Student: Which surface of the target does the binder cover? The target is a STAS domain-containing protein from Nonomuraea, and the binder is a nanobody.

Target sequence: MNVQERLLYQDQQLTVLMATGPAAPGVPAVTLIGEIDASNSPALATTLAGCRSQGTYIVVDTGSLSFIDVSGLRVLVMPTLPPSQRWIRLHNVTPYQRRLLRMMGWFYQPRVRHVPLQG

Starting binder: EVQLVESGGGVVQPGGSLRLSCAASGFTLSYFIMYWYRQAAGIERELIATINNRGRTEYVDSVKGRFTISRDNSENTMYLQMNSLRAEDTGLYYCARKIPFYDGLYYWGQGTLVTVSS

Predicted starting complex, target first:
Amino acid sequence: MNVQERLLYQDQQLTVLMATGPAAPGVPAVTLIGEIDASNSPALATTLAGCRSQGTYIVVDTGSLSFIDVSGLRVLVMPTLPPSQRWIRLHNVTPYQRRLLRMMGWFYQPRVRHVPLQG
Amino acid sequence: EVQLVESGGGVVQPGGSLRLSCAASGFTLSYFIMYWYRQAAGIERELIATINNRGRTEYVDSVKGRFTISRDNSENTMYLQMNSLRAEDTGLYYCARKIPFYDGLYYWGQGTLVTVSS
């Protein structure tokens, strides 16, 4: 299995990639690598909004983040919107990230799993 | 197509040194967290070192101070410098990268054998 990637955004802390090609998930799928804080969370928000198709959700893999603060989690979880209006679903949420969400009283929508066989 | 090719393994005496290489193709190595694993006979693969997208490195205690991971982004290649080698370092060494969205799946190289014997 071979998932191709396209760079969407990069700074000194964060790399944001879109999954592409025939092995990519059937919805826009974005991987976050590195660190997110207030210095780059507005750019993340803009980048993710640009990935959105009409009326669909996007999937975001957070498992390769070494750090994320409340400003970054707010971008991903959209706590000021009703749950029906949230358009990001998260995959590979780490125990640290779950703990921080619990402290804030925030909930996220998990990705529905589609796991291909490893060859 | 994503490929990882390890090289640089060999036979060395205790206290010796080796430098392993991991050549990557089909992706930009510096975008990702890269991993070194090793596998001794009869044991599951063990994570030993990581380098993240910012170039920060981490090591397990058993190799700290002896092994150094680095990369050359212009060559799209990662390295593992192994110094003060011990018999217990003998094993097959792999570089790896996670496959996003597929929990527990990695791209692996074929491995390079390191034998530390007197």
């Amino acid at each position: 299995m071979n998932v191709q990637e396209r760079l969407l955004y990069q700074d000194q802390q964060l790399t944001v990639l879109m999954a592409t090609g025939p092995a990519a998930p059937g919805v826009p799928a974005v991987t976050l690598i590195g660190e997110i804080d207030a210095s780059n969370s507005p750019a993340l928000a803009t980048t993710l909004a640009g990935c959105r198709s009409q009326g669909t959700y996007i999937v975001v893999d957070t498992g390769s983040l070494s750090f994320i603060d409340v400003s970054g989690l707010r971008v991903l979880v959209m706590p000021t919107l009703p749950p029906s209006q949230r358009w990001i679903r998260l995959h590979n949420v780490t125990p640290y990230q779950r703990r921080l969400l619990r402290m804030m009283g925030w909930f996220y929508q998990p990705r529905v799993r589609h796991v291909p066989l490893q060859g | 197509e994503v490929q990882l090719v390890e090289s640089g393994g060999g036979v060395v005496q205790p206290g010796g040194s080796l430098r392993l290489s991991c050549a990557a193709s089909g992706f930009t190595l510096s975008y990702f967290i890269m991993y070194w694993y090793r596998q001794a006979a009869g044991i599951e693969r063990e994570l030993i070192a990581t380098i993240n997208n910012r170039g920060r490195t981490e090591y397990v205690d058993s190799v700290k101070g002896r092994f150094t991971i680095s990369r050359d982004n212009s060559e799209n290649t990662m390295y593992l410098q192994m110094n003060s080698l011990r018999a217990e370092d003998t094993g097959l060494y792999y570089c790896a990268r996670k496959i996003p969205f597929y929990d527990g799946l990695y791209y692996w190289g074929q491995g390079t054998l390191v034998t530390v014997s007197s």

Tutor: It covers a set of strands and their adjoining loops. With each chain numbered sequentially, CDR1 lies over target L7, L17 and I33, CDR2 reaches target E35, and CDR3 spans from the target's N-terminus to its V59 and H91. All structures and binding outcomes here are computed, not measured.

Student: Binder N53 rests against target I33 and hydrogen-bonds to its backbone. If we swap in N53V, does the binder hold on any differently?

Tutor: Yes, it is predicted to lose hold, and no reliable pose emerges. Valine's side chain cannot hydrogen-bond, which is the likely cost. The starting design remains the reference, meaning the best design so far.

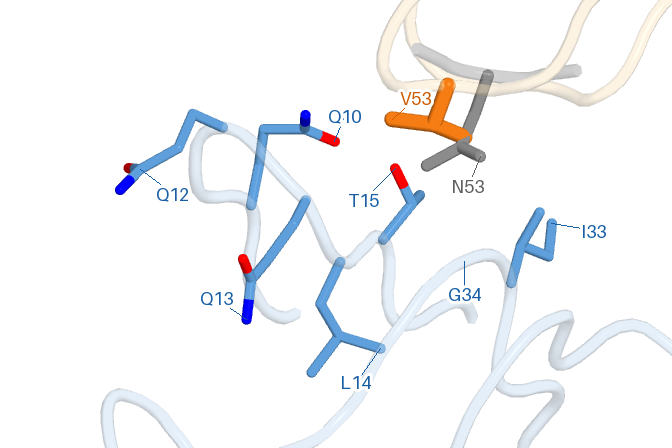
N53V near target T15, I33 and G34, with the old side chain gray, the new one orange and target residues blue. Here and below, any dashes link polar atoms that lie close in one sampled model; the discussion ignores those that don't recur across predictions.

Student: In CDR3, P100 sits against target T31. Does P100R lose or gain affinity relative to the reference?

Tutor: It loses a great deal of predicted affinity. Its contacts are uncertain, but proline may shape the loop, and a long, charged arginine may fit poorly against this strand.

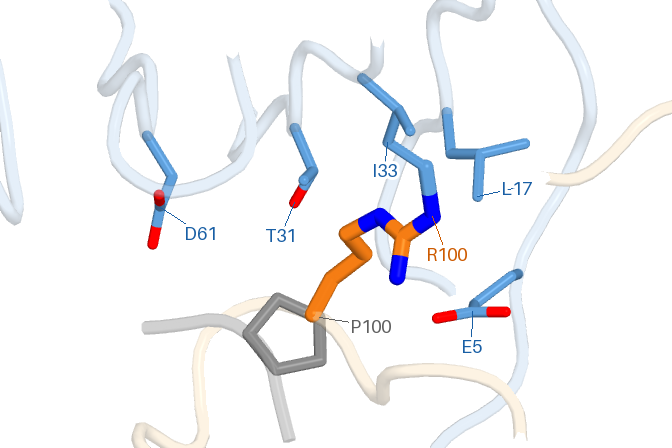
P100R with target L17, T31 and D61.

Student: Binder F101 touches target P25, A29, V30, V59, D61 and H91. True or false: F101Y binds less tightly than the reference.

Tutor: True, far less tightly in the prediction, with no dependable placement. Tyrosine adds only a hydroxyl, so this largely nonpolar patch probably lacks the room or a partner for it.

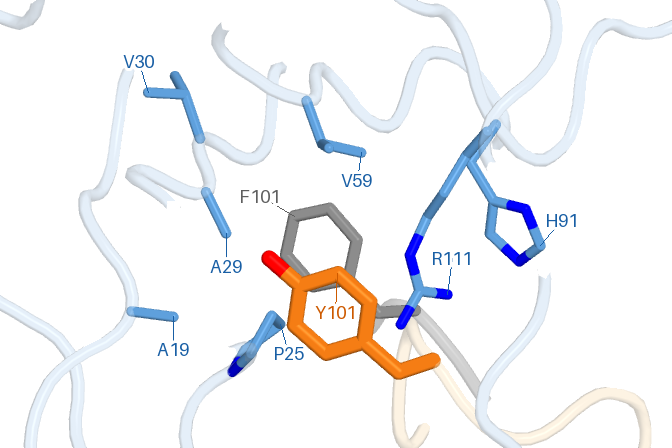
F101Y laid onto the earlier design's pose, among target A29, V30, V59 and H91.

Student: In CDR1, Y31 lies on target L7, Q10, T15 and L17, while binder I33 meets target I33 and S64. Does Y31F with I33V damage binding?

Tutor: It does; modelled binding suffers badly, and the pose is unresolved. Both mutations trim a contacting side chain, which may loosen the fit, but their effects cannot be separated.

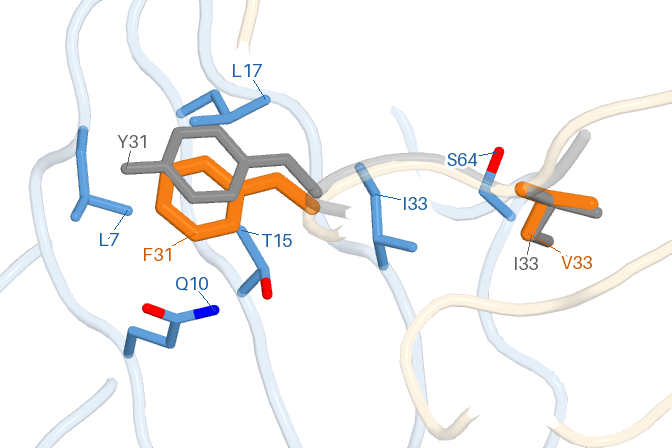
Y31F and I33V with target L7, L17, I33 and S64.

Student: S30 in CDR1 has no lasting contact, while N53 bonds to the backbone of target I33. Does swapping in S30R and N53V change the hold?

Tutor: Yes, the predicted hold weakens, as with N53V alone. There is no trustworthy pose, and arginine apparently fails to make up for the missing asparagine.

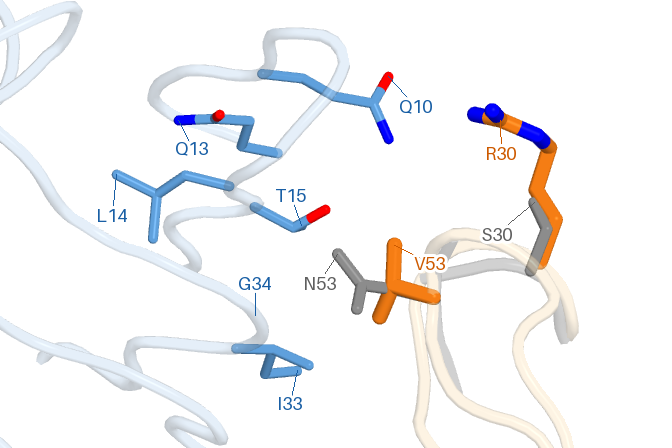
S30R and N53V laid onto the earlier design's pose, near target Q10, T15 and I33.

Student: Binder P100 touches target T31, and Y102 touches target M1 and bonds to the backbone of target A23. Does P100T with Y102F gain or lose affinity?

Tutor: It loses heavily in computed affinity. A floppier loop or the missing hydroxyl could be responsible, though the new contacts are too uncertain to say.

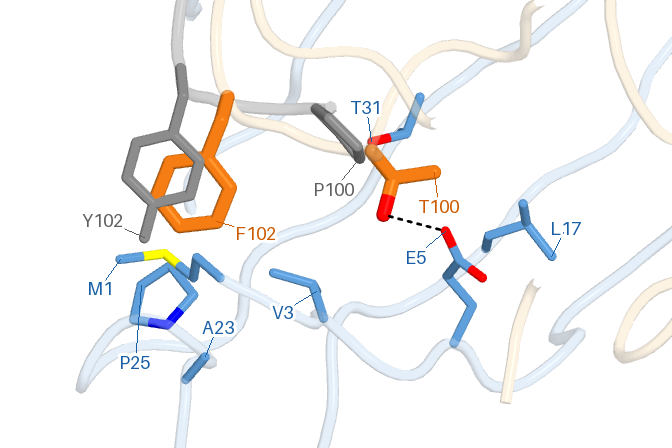
P100T and Y102F with target M1, A23 and T31.

Student: In CDR2, R54 forms a salt bridge with target E35, touches Q13 and bonds to the Q12 backbone. Binder R56 has no stable contact. True or false: R54Y with R56K binds less tightly.

Tutor: False; it is predicted to bind more tightly and becomes the reference. Y54 lies against target Q13 and E35 and hydrogen-bonds to E35, while K56 stays unengaged. Binder N53 gains a hydrogen bond to target T15, and binder Y107 to the backbone of target M1. The ring may supply a broad surface while its hydroxyl satisfies the carboxylate, although neither mutation is tested alone.

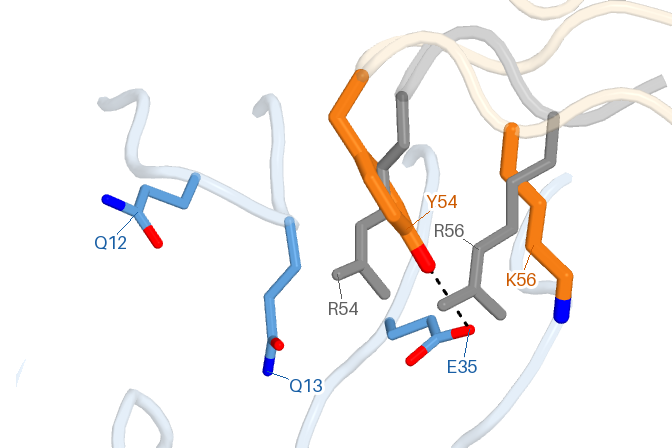
R54Y and R56K with target Q12, Q13 and E35.

Student: Binder N53 now bonds to target T15 and I33, and Y102 leans on target M1. Does N53V with Y102F damage binding?

Tutor: It does; predicted binding falls sharply, leaving no clear pose. N53V is already unfavorable alone, so lost hydrogen bonds plausibly contribute. The share due to Y102F is unknown.

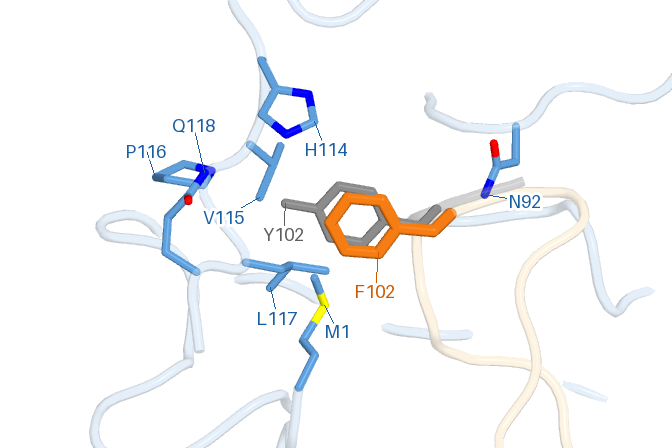
Y102F laid onto the earlier design's pose, near target M1, L117 and Q118.

Student: Binder Y31 covers target L7, T15 and L17, and Y54 meets target Q13 and E35. With Y31R and Y54R, does the binder hold on differently?

Tutor: Yes, it is expected to hold far more weakly. No pose is convincing, but a charge beside the target's leucines is probably costly, and restoring R54 may undo the earlier gain.

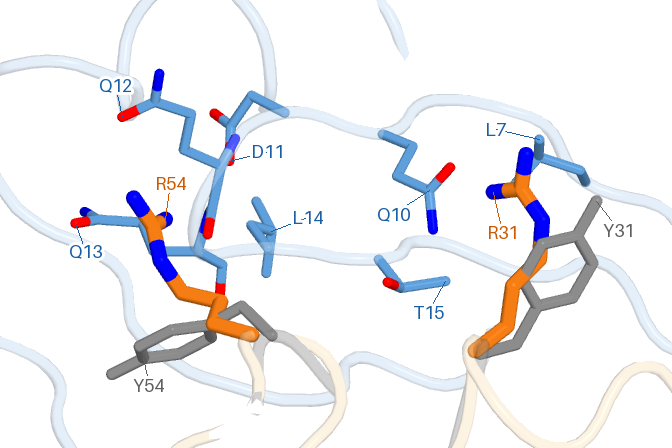
Y31R and Y54R laid onto the earlier design's pose, near target L7, Q13 and T15.

Student: D103 in CDR3 only grazes target N92. Does D103Q lose or gain affinity?

Tutor: It gains predicted affinity and is carried forward. Glutamine also just brushes target N92, so the contacts don't explain the gain. Removing a negative charge at the rim is one possibility.

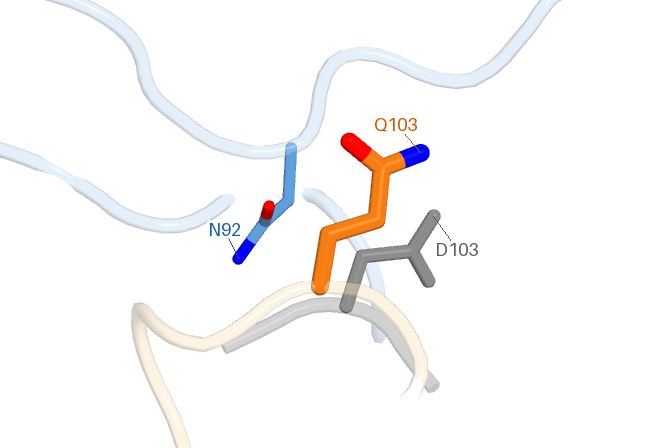
D103Q beside target N92.

Student: Take binder N53, bonded to target T15 and I33, and Q103, skimming target N92. True or false: N53V with Q103P binds less tightly than the new reference.

Tutor: True, much less tightly as modelled, and without a settled pose. Proline may distort CDR3, on top of the bonds that valine cannot make.

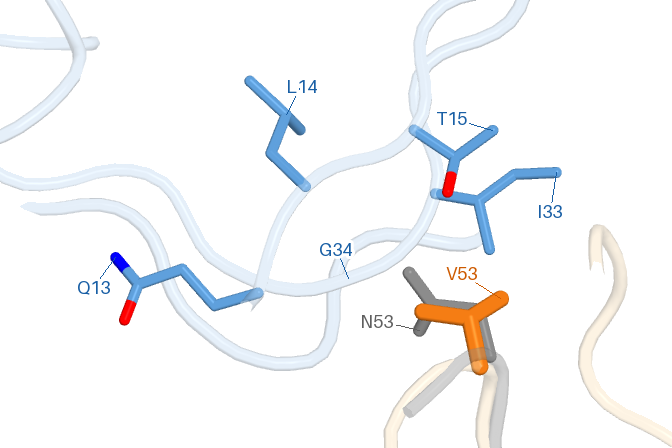
N53V laid onto the earlier design's pose, near target T15, I33 and G34.

Student: Binder N53 has those same partners, and F101 nestles among target A29, V30, V59, D61 and H91. Does N53F with F101R harm binding?

Tutor: It does; computed binding suffers severely. The placement is uncertain, but either mismatch could matter: a nonpolar ring at a hydrogen-bonding site, or a charge on a mostly greasy patch.

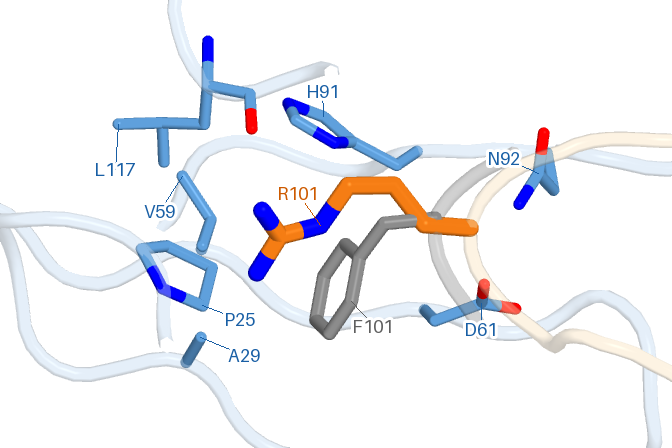
F101R laid onto the earlier design's pose, among target A29, V59, D61 and H91.

Student: Neither N52 in CDR2 nor L105 in CDR3 touches the target consistently. If we swap in N52K and L105T, does the hold change?

Tutor: Yes, the binder is predicted to hold on better, and both mutations join the reference. K52 hydrogen-bonds to target S66, while T105 finds no regular partner. Binder Y31 also picks up target Q10, and Y54 target G34. Lysine's longer reach is a plausible cause, but L105T may contribute.

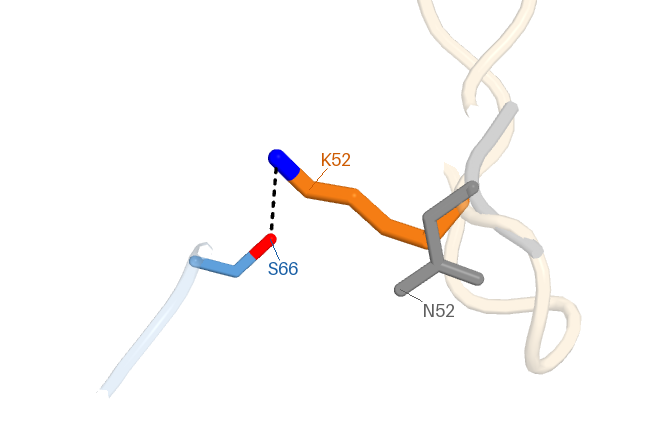
N52K beside target S66.

Student: Binder Q103 still makes only glancing contact with target N92. Does Q103N gain or lose affinity?

Tutor: Neither, to judge by the prediction, so Q103 stays. Asparagine brushes the same residue, and binder F101 gains a backbone hydrogen bond to target H91 without evident benefit. Side-chain length seems to matter little here.

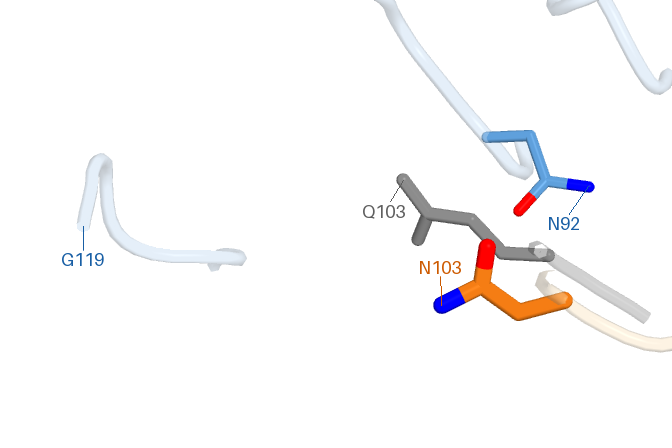
Q103N with target N92 and G119.

Student: F32 in CDR1 presses on target E5, L17 and I33, and Y54 on target Q13, G34 and E35. True or false: F32L with Y54A binds less tightly.

Tutor: True, and the predicted loss is large, with no credible pose. Removing both aromatic rings probably leaves gaps at the interface, though either could dominate.

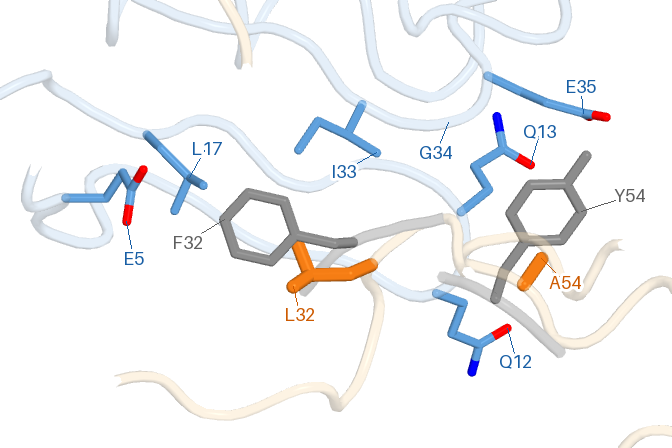
F32L and Y54A laid onto the earlier design's pose, near target E5, L17, I33 and E35.

Student: Binder Y31 contacts target L7, Q10, T15 and L17, while Y54 covers target Q13 and G34 and bonds to E35. Does Y31F with Y54R damage binding?

Tutor: It does; modelled binding suffers greatly. F31 loses target L17, and R54 forms a salt bridge with target E35 but leaves G34. Binder I33 separates from target I33, and the hydrogen bonds from K52 to target S66 and from N53 to target T15 disappear. This suggests that one or both tyrosines help seat their neighbors, and that a salt bridge need not mean a better interface.

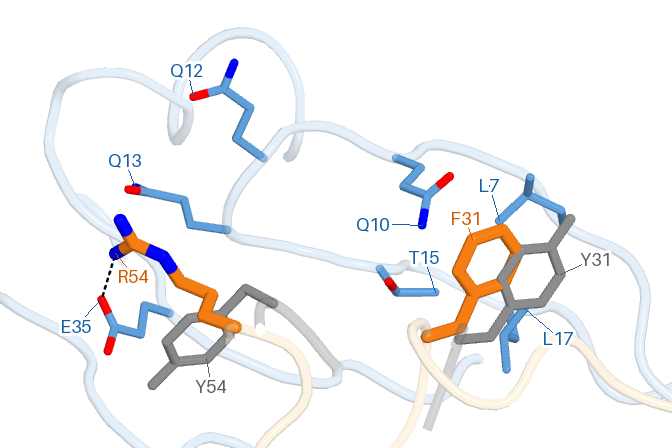
Y31F and Y54R with target L7, Q10, Q13, L17 and E35.

Student: Binder Q103 hardly reaches target N92. Does swapping in Q103T alter the hold?

Tutor: Not really; the predicted hold is about the same, and the reference stands. Threonine hydrogen-bonds to target N92, but a bond at the rim may merely replace one with water.

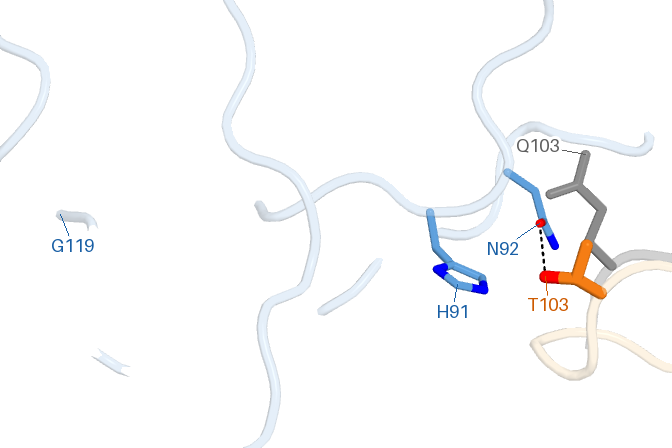
Q103T with target H91, N92 and G119.

Student: Which design is best overall?

Tutor: The one carrying N52K, R54Y, R56K, D103Q and L105T. It is predicted to bind far better than the start, with moderate confidence in its modelled interface.

Its sequence is: EVQLVESGGGVVQPGGSLRLSCAASGFTLSYFIMYWYRQAAGIERELIATIKNYGKTEYVDSVKGRFTISRDNSENTMYLQMNSLRAEDTGLYYCARKIPFYQGTYYWGQGTLVTVSS

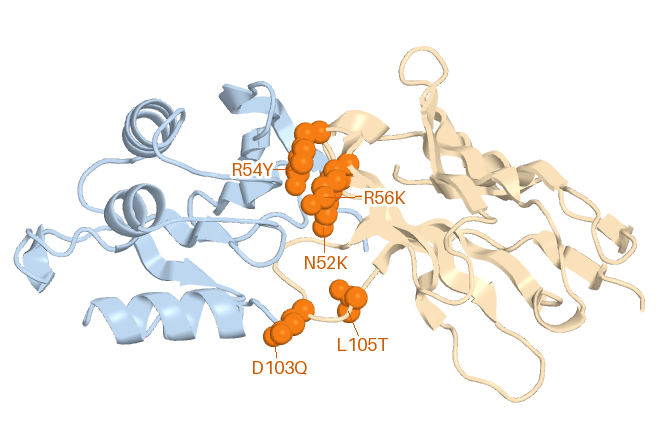
The whole final complex, with the target pale blue, the binder pale orange and side chains that differ from the start as orange spheres.

Student: So what does this target want from a binder?

Tutor: The predictions favor aromatic and nonpolar side chains over the strands. Binder Y31, F32 and I33 cover the region around target L17 and I33, P100 sits on target T31, and F101 fills the patch around target V30 and V59. Single mutations support P100 and F101, whereas the CDR1 evidence comes from pairs. Binder R97 forms a salt bridge with target E5 and Y107 meets the target's N-terminus, though neither is varied.

In CDR2 they favor hydrogen-bonding side chains: asparagine at 53 for target T15 and the I33 backbone and, on the evidence of paired mutations, tyrosine at 54 for target E35 and lysine at 52 for target S66. At binder position 103, neutral polar glutamine, asparagine and threonine do about equally well, and aspartate is less favored.

They argue against valine at 53, arginine at 100 and even an added hydroxyl at 101, and against combinations that shrink the CDR1 side chains or trade the contacting rings for arginine.